The surface this nanobody covered was centred on a helix of its target, a lipocalin-like domain-containing protein from leotiomyceta. The helix offered glutamates at one end, two glycines in the middle, and a leucine and a tyrosine beyond them. Neighbouring strands and loops formed a largely polar rim.

Target sequence: MSSQQLPLGEWVKQVNDAIFYQPKDEVALKALNEDVDSSLVVKLNHSVFTYEEMKGGVLYIRGSGGMTLNSVSEVLKWDDTEKQGGVVAHLTTFTTKNNENGQEAKKTSLITSTVKWIDGRRKLTELVEVEIEE

Starting nanobody: QVQLVESGGALVQPGGSLRLSCAASGFTVGSGFMSWYRQAPGKEREWVAAISSGDGKTSYEDSVKGRFTISRDDARNTVYLQMNSLKPEDTAVYYCARIFQRSSGLQIYWGQGTQVTVSS

Residues are numbered sequentially along each chain, not by an antibody scheme. All structures and effects on binding described here were predicted by computer, and none was measured in a laboratory.

At the start, the binder's Phe33 in CDR1 and Ile99, Gln101 and Leu106 in CDR3 gathered around target Tyr60, while framework residues met target Glu52 and Glu53. Salt bridges joined binder Lys57, Glu61 and Arg98 to target Asp25, Lys55 and Glu100, respectively. Each round mutated the current lead, meaning the best design so far, and was judged against it.

## Round 1: S31D, G32S, L106D

Put simply, S31D, G32S and L106D together made predicted binding far weaker. Binder Ser31 and Gly32 in CDR1 had only grazed target Glu100, whereas Leu106 had rested against target Tyr60. The variant could not be placed reliably, so its contacts were unknown. Burying a charge in place of leucine was a plausible cause, though not an isolated one. The starting design remained the current lead.

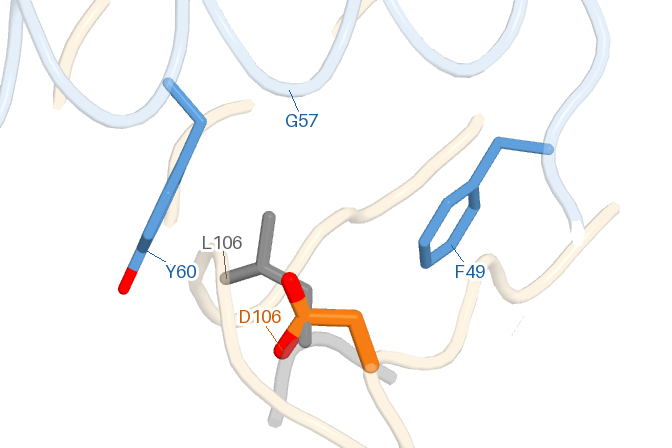
L106D beside target Phe49, Gly57 and Tyr60, with the old side chain gray, the new one orange and target residues blue. Throughout, dashed lines are the polar contacts of just the one model drawn; the text counts only contacts that most of the models share.

## Round 2: I99V

With I99V in CDR3, the target was expected to be held about as tightly as before. Isoleucine had touched target Gly56 and Tyr60, and valine, one carbon smaller, kept only the tyrosine contact. That suggested the extra reach mattered little. The mutation was not kept.

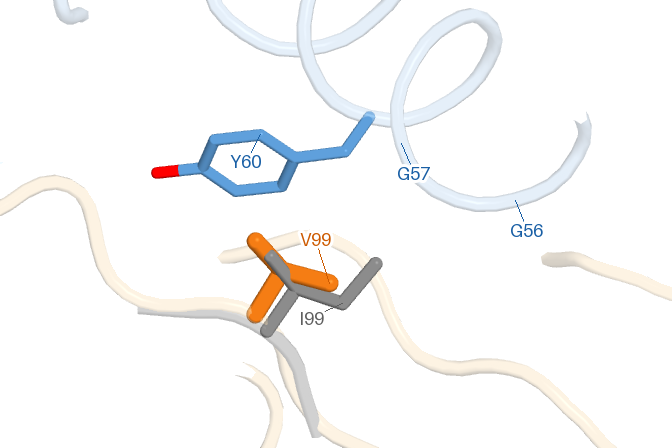
I99V with target Gly56, Gly57 and Tyr60.

## Round 3: R102D

There was reason to expect much stronger binding from R102D. Neither residue at this CDR3 position made a lasting target contact, but binder Gln101 gained a hydrogen bond to target Lys107, and binder Tyr37 settled against target Glu53. Direct contacts did not explain the gain, although replacing a positive charge with a negative one may have suited that lysine. This variant became the current lead.

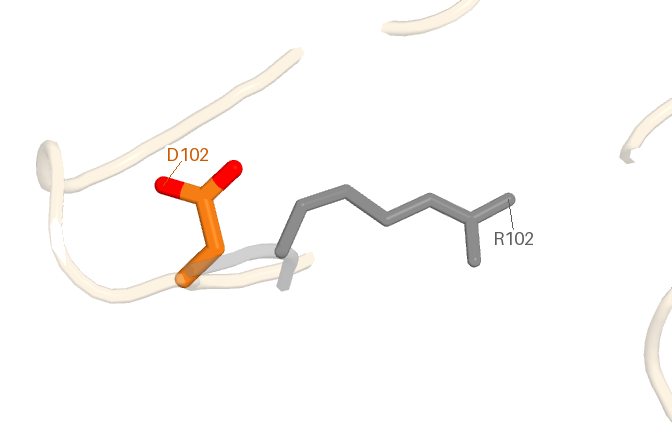
R102D, with no target residue near enough to draw.

## Round 4: S103D, S104T, G105L

The CDR3 mutations S103D, S104T and G105L made the modelled binder stick far less tightly. The backbone of binder Ser104 had hydrogen-bonded to target Asn45, which threonine merely brushed. Binder Asp103 lost a faint contact with target Glu133, and Leu105 skimmed target Asn45 and Ser47 instead of Leu44 and Glu131. The bond from binder Gln101 to target Lys107 also disappeared. This stretch may have needed small, flexible residues, and the current lead retained them.

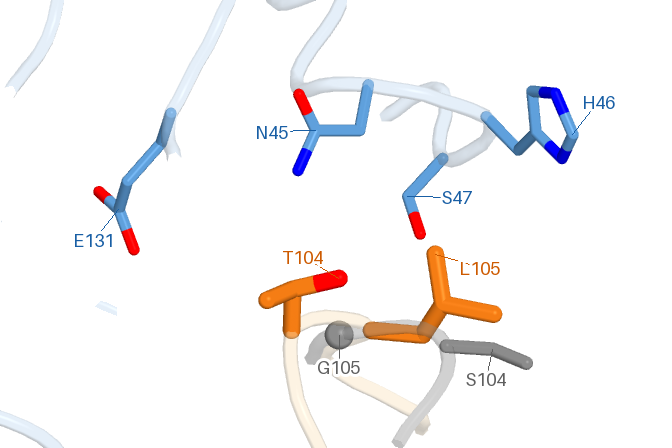
G105L and S104T near target Asn45, His46, Ser47 and Glu131, with the old binder laid onto the new pose.

## Round 5: I99R, F100W, I108L

Had I99R, F100W and I108L been adopted in CDR3, the predicted hold would have been much weaker. Binder Arg99 kept isoleucine's contacts, added target Gly57 and hydrogen-bonded to the backbone of target Glu53. Binder Trp100 still only grazed target Tyr60, and Leu108 still met target Phe49 and Glu53. These contacts did not account for the loss, though partly burying arginine's charge may have been costly.

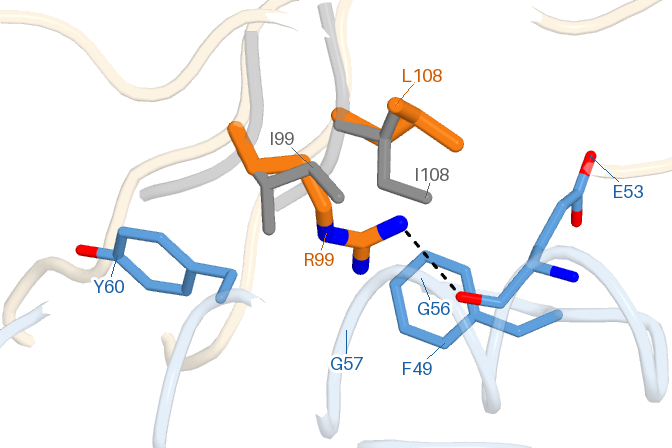
I99R and I108L with target Phe49, Glu53, Gly56, Gly57 and Tyr60.

## Round 6: S52N, K57S, Q107V

There were grounds to expect weaker binding from S52N, K57S and Q107V. In CDR2, Asn52 gained light contact with target Leu59 and Gly63, but Ser57 gave up the salt bridge to target Asp25. In CDR3, Val107 lost a slight touch on target Ser47. The missing charge pair seemed the likeliest cause, although the three effects could not be separated. The set was dropped.

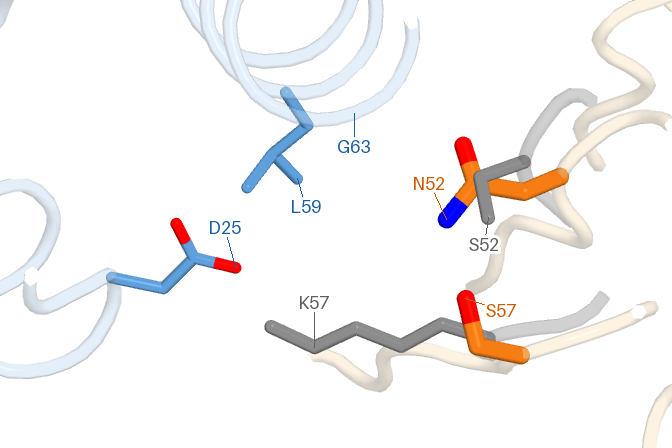
S52N and K57S with target Asp25, Leu59 and Gly63.

## Round 7: G32A

In short, G32A made the binder stick more tightly in the prediction. Like glycine, alanine at this CDR1 position scarcely reached target Glu100. Elsewhere, binder Tyr37 gained a hydrogen bond to the backbone of target Glu53, and binder Leu106 reached target Met54. Alanine restricts backbone motion, so it may have helped by steadying the loop. G32A joined R102D in the current lead.

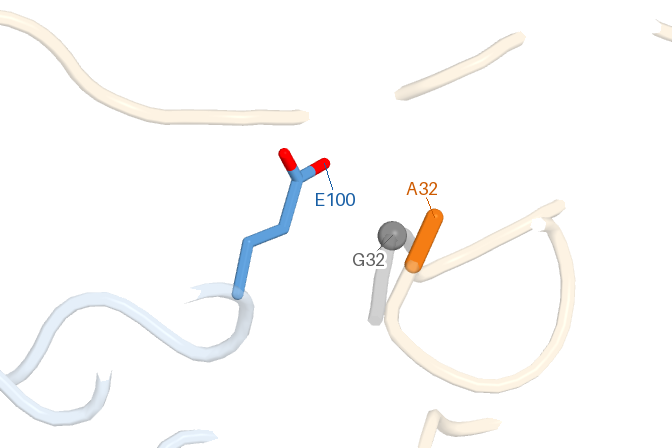
G32A beside target Glu100.

## Round 8: L106V

With L106V in place, the target was predicted to be held more weakly. This CDR3 leucine had spanned target Phe49, Met54, Gly57 and Tyr60, whereas valine lay against only Tyr60 and Ile61. Valine is also hydrophobic, but it was apparently too short to fill the space over the helix. Leucine stayed.

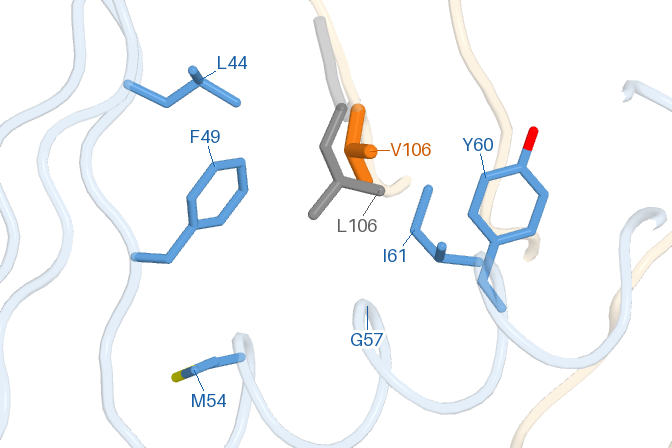
L106V among target Leu44, Phe49, Met54, Gly57, Tyr60 and Ile61.

## Round 9: S104L

There was reason to expect that S104L would weaken binding. The backbone hydrogen bond from this CDR3 position to target Asn45 vanished, and leucine found no stable partner. Binder Leu106 also slipped off target Met54 and Gly57. A side chain can influence where its backbone sits, which may explain why neither the leucine nor the earlier threonine variant preserved the bond. Serine was retained.

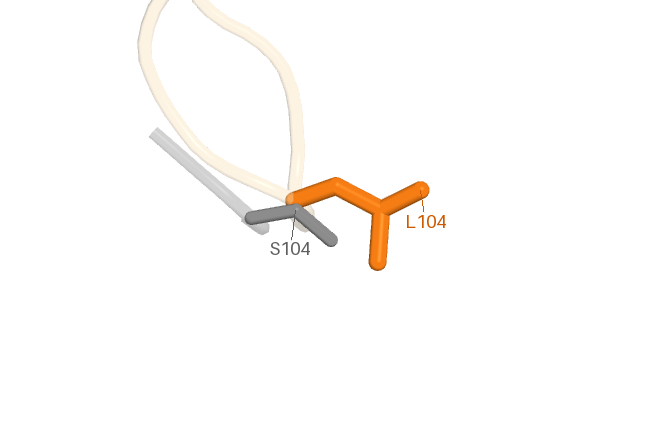
S104L, with the old binder laid onto the new pose and no target residue close enough to draw.

## Round 10: S59L, I99Y, S103Y

Put simply, S59L, I99Y and S103Y greatly loosened the computed grip. In CDR2, the new leucine firmed up serine's faint contacts with target Asp25 and Leu59 and added Leu29. Binder Tyr99 gained hydrogen bonds to the backbone of target Glu53 and Gly57, while Tyr103 lost touch with target Glu133. However, the salt bridge from binder Arg98 to target Glu100 broke, and binder Leu106 left target Met54. The added bulk may have displaced better contacts than it created, and the set was discarded.

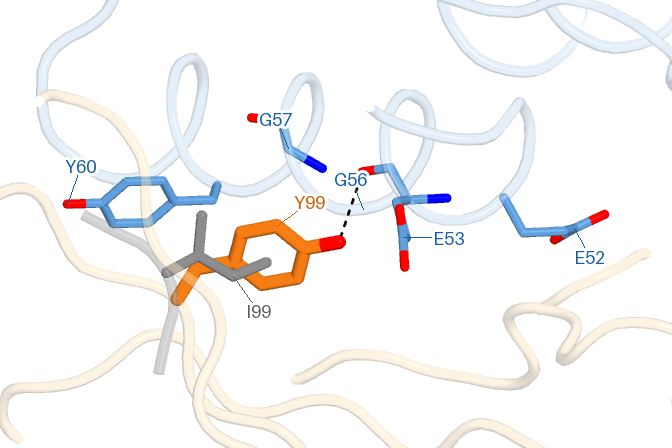
I99Y with target Glu52, Glu53, Gly56, Gly57 and Tyr60.

## Round 11: R98H, Q101Y, L106H

Adopting R98H, Q101Y and L106H would have left a far weaker predicted hold. In CDR3, Arg98 had paired with target Glu100, Gln101 had engaged target Tyr60 and Thr96, and Leu106 had covered the hydrophobic patch. No dependable binding arrangement emerged for the variant. Histidine, usually uncharged yet polar, probably replaced neither arginine nor leucine well, but no single mutation could be blamed. The current lead stood.

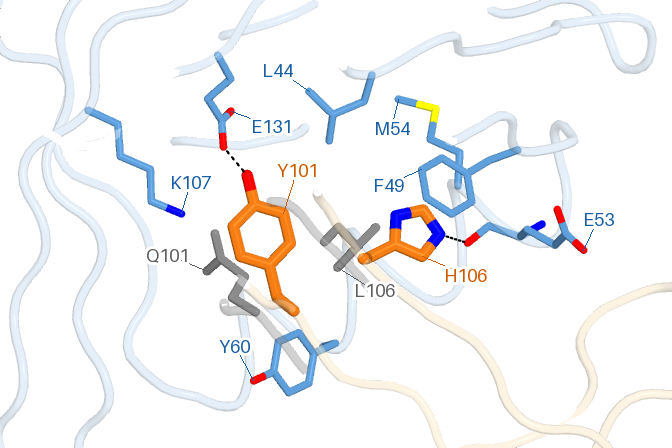
L106H and Q101Y with target Leu44, Phe49, Glu53, Met54, Tyr60, Lys107 and Glu131.

## Round 12: L106F

Much weaker binding was to be expected from L106F. Phenylalanine kept leucine's contacts with target Phe49, Gly57 and Tyr60 but missed Met54, and the hydrogen bond from binder Tyr37 moved from the backbone of target Glu53 to that of Glu52. Together with the valine result, this suggested that the site selected for shape as well as hydrophobicity. Leucine was kept.

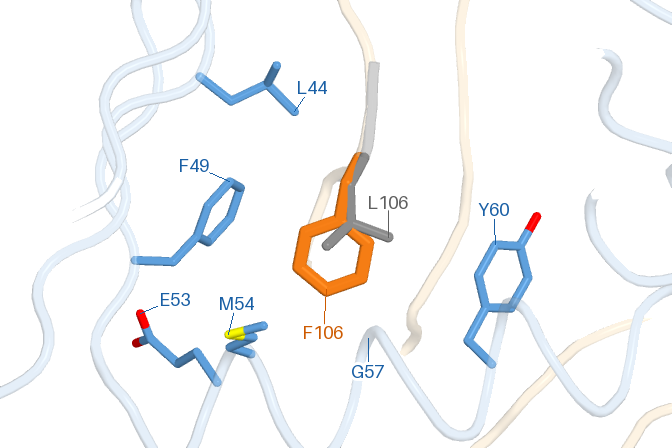
L106F among target Leu44, Phe49, Glu53, Met54, Gly57 and Tyr60.

## Round 13: D102Y

In plain terms, D102Y made the modelled binder stick far less tightly. The CDR3 aspartate had lightly touched target Lys107, while tyrosine found no regular partner. Binder Tyr37 lost its hold on target Glu53, and binder Glu61 paired with target Lys55 but also approached the like-charged Glu52. Aspartate had now outranked both arginine and tyrosine, consistent with a preference for negative charge here, and it remained.

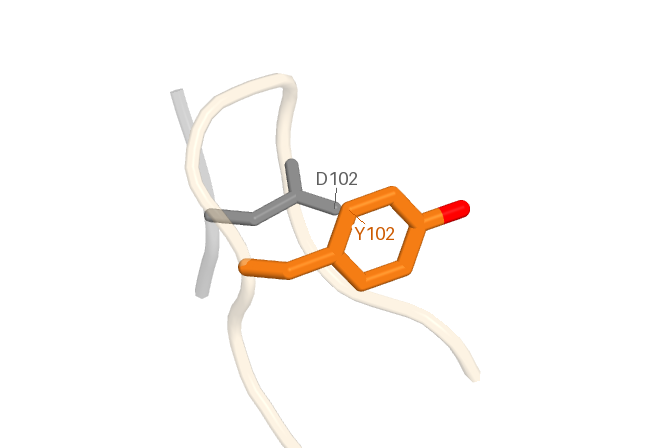
D102Y, with no target residue within drawing distance.

## Round 14: S52N, F100T, Q107K

With S52N, F100T and Q107K adopted, the target was predicted to be held more tightly. In CDR3, Phe100 had only brushed target Tyr60 and Glu100, whereas threonine hydrogen-bonded to that glutamate. The binder's new Lys107 grazed target Ser47, as glutamine had. In CDR2, Asn52 came lightly against target Leu59, Gly63 and Ser64, and that serine gained hydrogen bonds from binder Ser53 and packing from binder Phe33. A better match to the polar rim seemed likely, though the credit belonged to the set. All three entered the current lead.

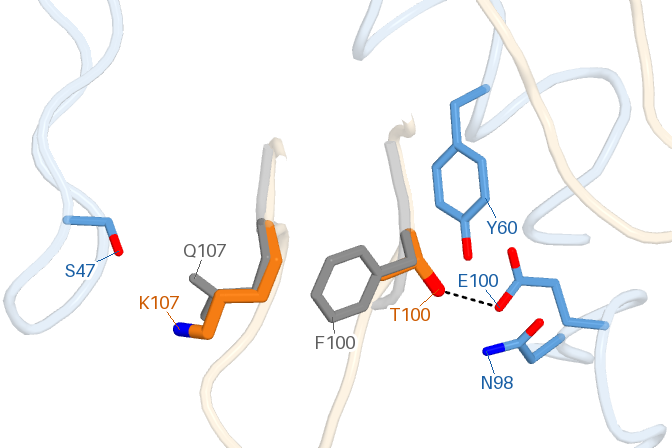
F100T and Q107K with target Ser47, Tyr60, Asn98 and Glu100.

## Round 15: I108V

There was reason to expect weaker binding from I108V. This CDR3 isoleucine had lain against target Phe49 and Glu53, while valine hardly reached Phe49. Binder Ile99 also lost contact with target Gly57. The same trimming had been tolerated at binder position 99, but here the extra carbon appeared to matter. Isoleucine stayed.

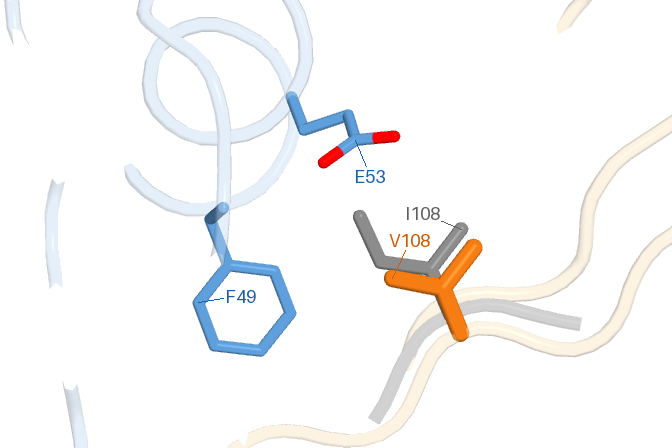
I108V beside target Phe49 and Glu53.

## Round 16: T100V

Put simply, T100V made predicted binding far weaker. Valine resembles threonine in shape but has a methyl in place of the hydroxyl. It lost the hydrogen bond to target Glu100 and merely skimmed target Tyr60, while binder Phe33 and Ser53 lost contacts with target Ser64. This close comparison pointed to the hydroxyl as the useful feature, and threonine was retained.

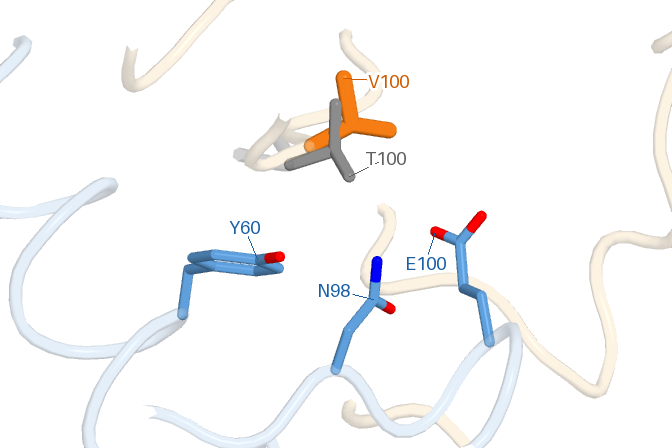
T100V with target Tyr60, Asn98 and Glu100.

## Round 17: K57S, T100G, Q101R

Had K57S, T100G and Q101R been adopted, the computed hold would have been much weaker. Binder Ser57 lost the salt bridge to target Asp25, and Gly100 lost the hydrogen bond to target Glu100. Binder Arg101 exchanged glutamine's hydrogen bonds with target Tyr60, Gly65 and Asn98 for bonds to Ser64 and Lys97. The nanobody shifted, pulling its Phe33 off target Leu59, Tyr60 and Ser64, perhaps because several polar anchors had gone at once.

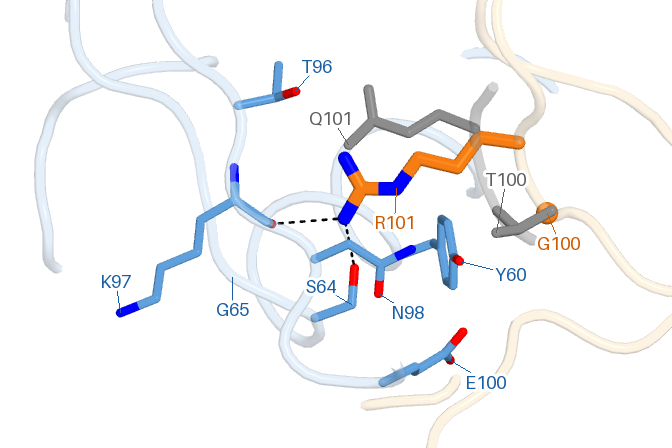
Q101R and T100G with target Tyr60, Ser64, Gly65, Thr96, Lys97, Asn98 and Glu100.

## What the predictions favored

The best design was the round 14 variant, carrying G32A, S52N, F100T, R102D and Q107K. It was predicted to bind far better than the start, with a confidently modelled interface.

Final nanobody: QVQLVESGGALVQPGGSLRLSCAASGFTVGSAFMSWYRQAPGKEREWVAAINSGDGKTSYEDSVKGRFTISRDDARNTVYLQMNSLKPEDTAVYYCARITQDSSGLKIYWGQGTQVTVSS

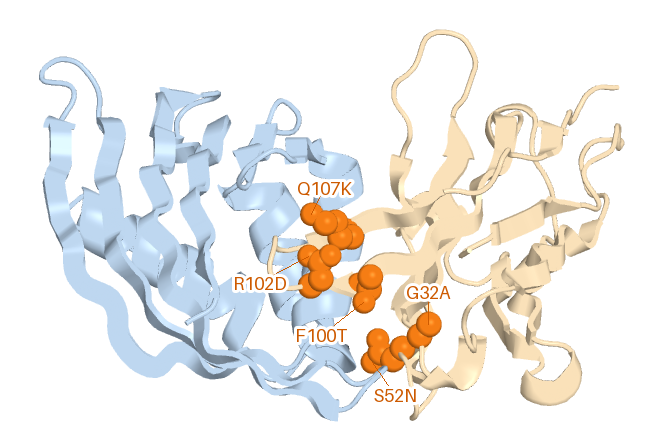
The whole final complex, with the target pale blue, the binder pale orange and side chains that differ from the start as orange spheres.

The predictions favored closely fitted aliphatic side chains over the target helix. Binder Leu106 covered target Phe49, Met54, Gly57 and Tyr60, binder Ile108 reached target Phe49 and Glu53, and binder position 99 accepted isoleucine or valine. The binder's aromatic Phe33, Tyr37, Trp47 and Trp110 completed this surface, although they were never varied.

Around that core, the favored design matched the target's polar groups. Binder Lys57 paired with target Asp25, binder Arg98 and the Thr100 hydroxyl engaged target Glu100, and binder Ser53 and Gln101 hydrogen-bonded around the end of the helix. The models also preferred alanine at binder position 32, aspartate at 102 near target Lys107, and serine at 104 beside target Asn45.

The predictions argued against shortening binder Leu106 or Ile108, placing an aromatic ring at 102 or 106, enlarging Ser104, or removing the hydroxyl at 100. Combinations that put bulky residues at binder position 99 or broke the salt bridges to target Asp25 or Glu100 also fared poorly, even when they added new contacts.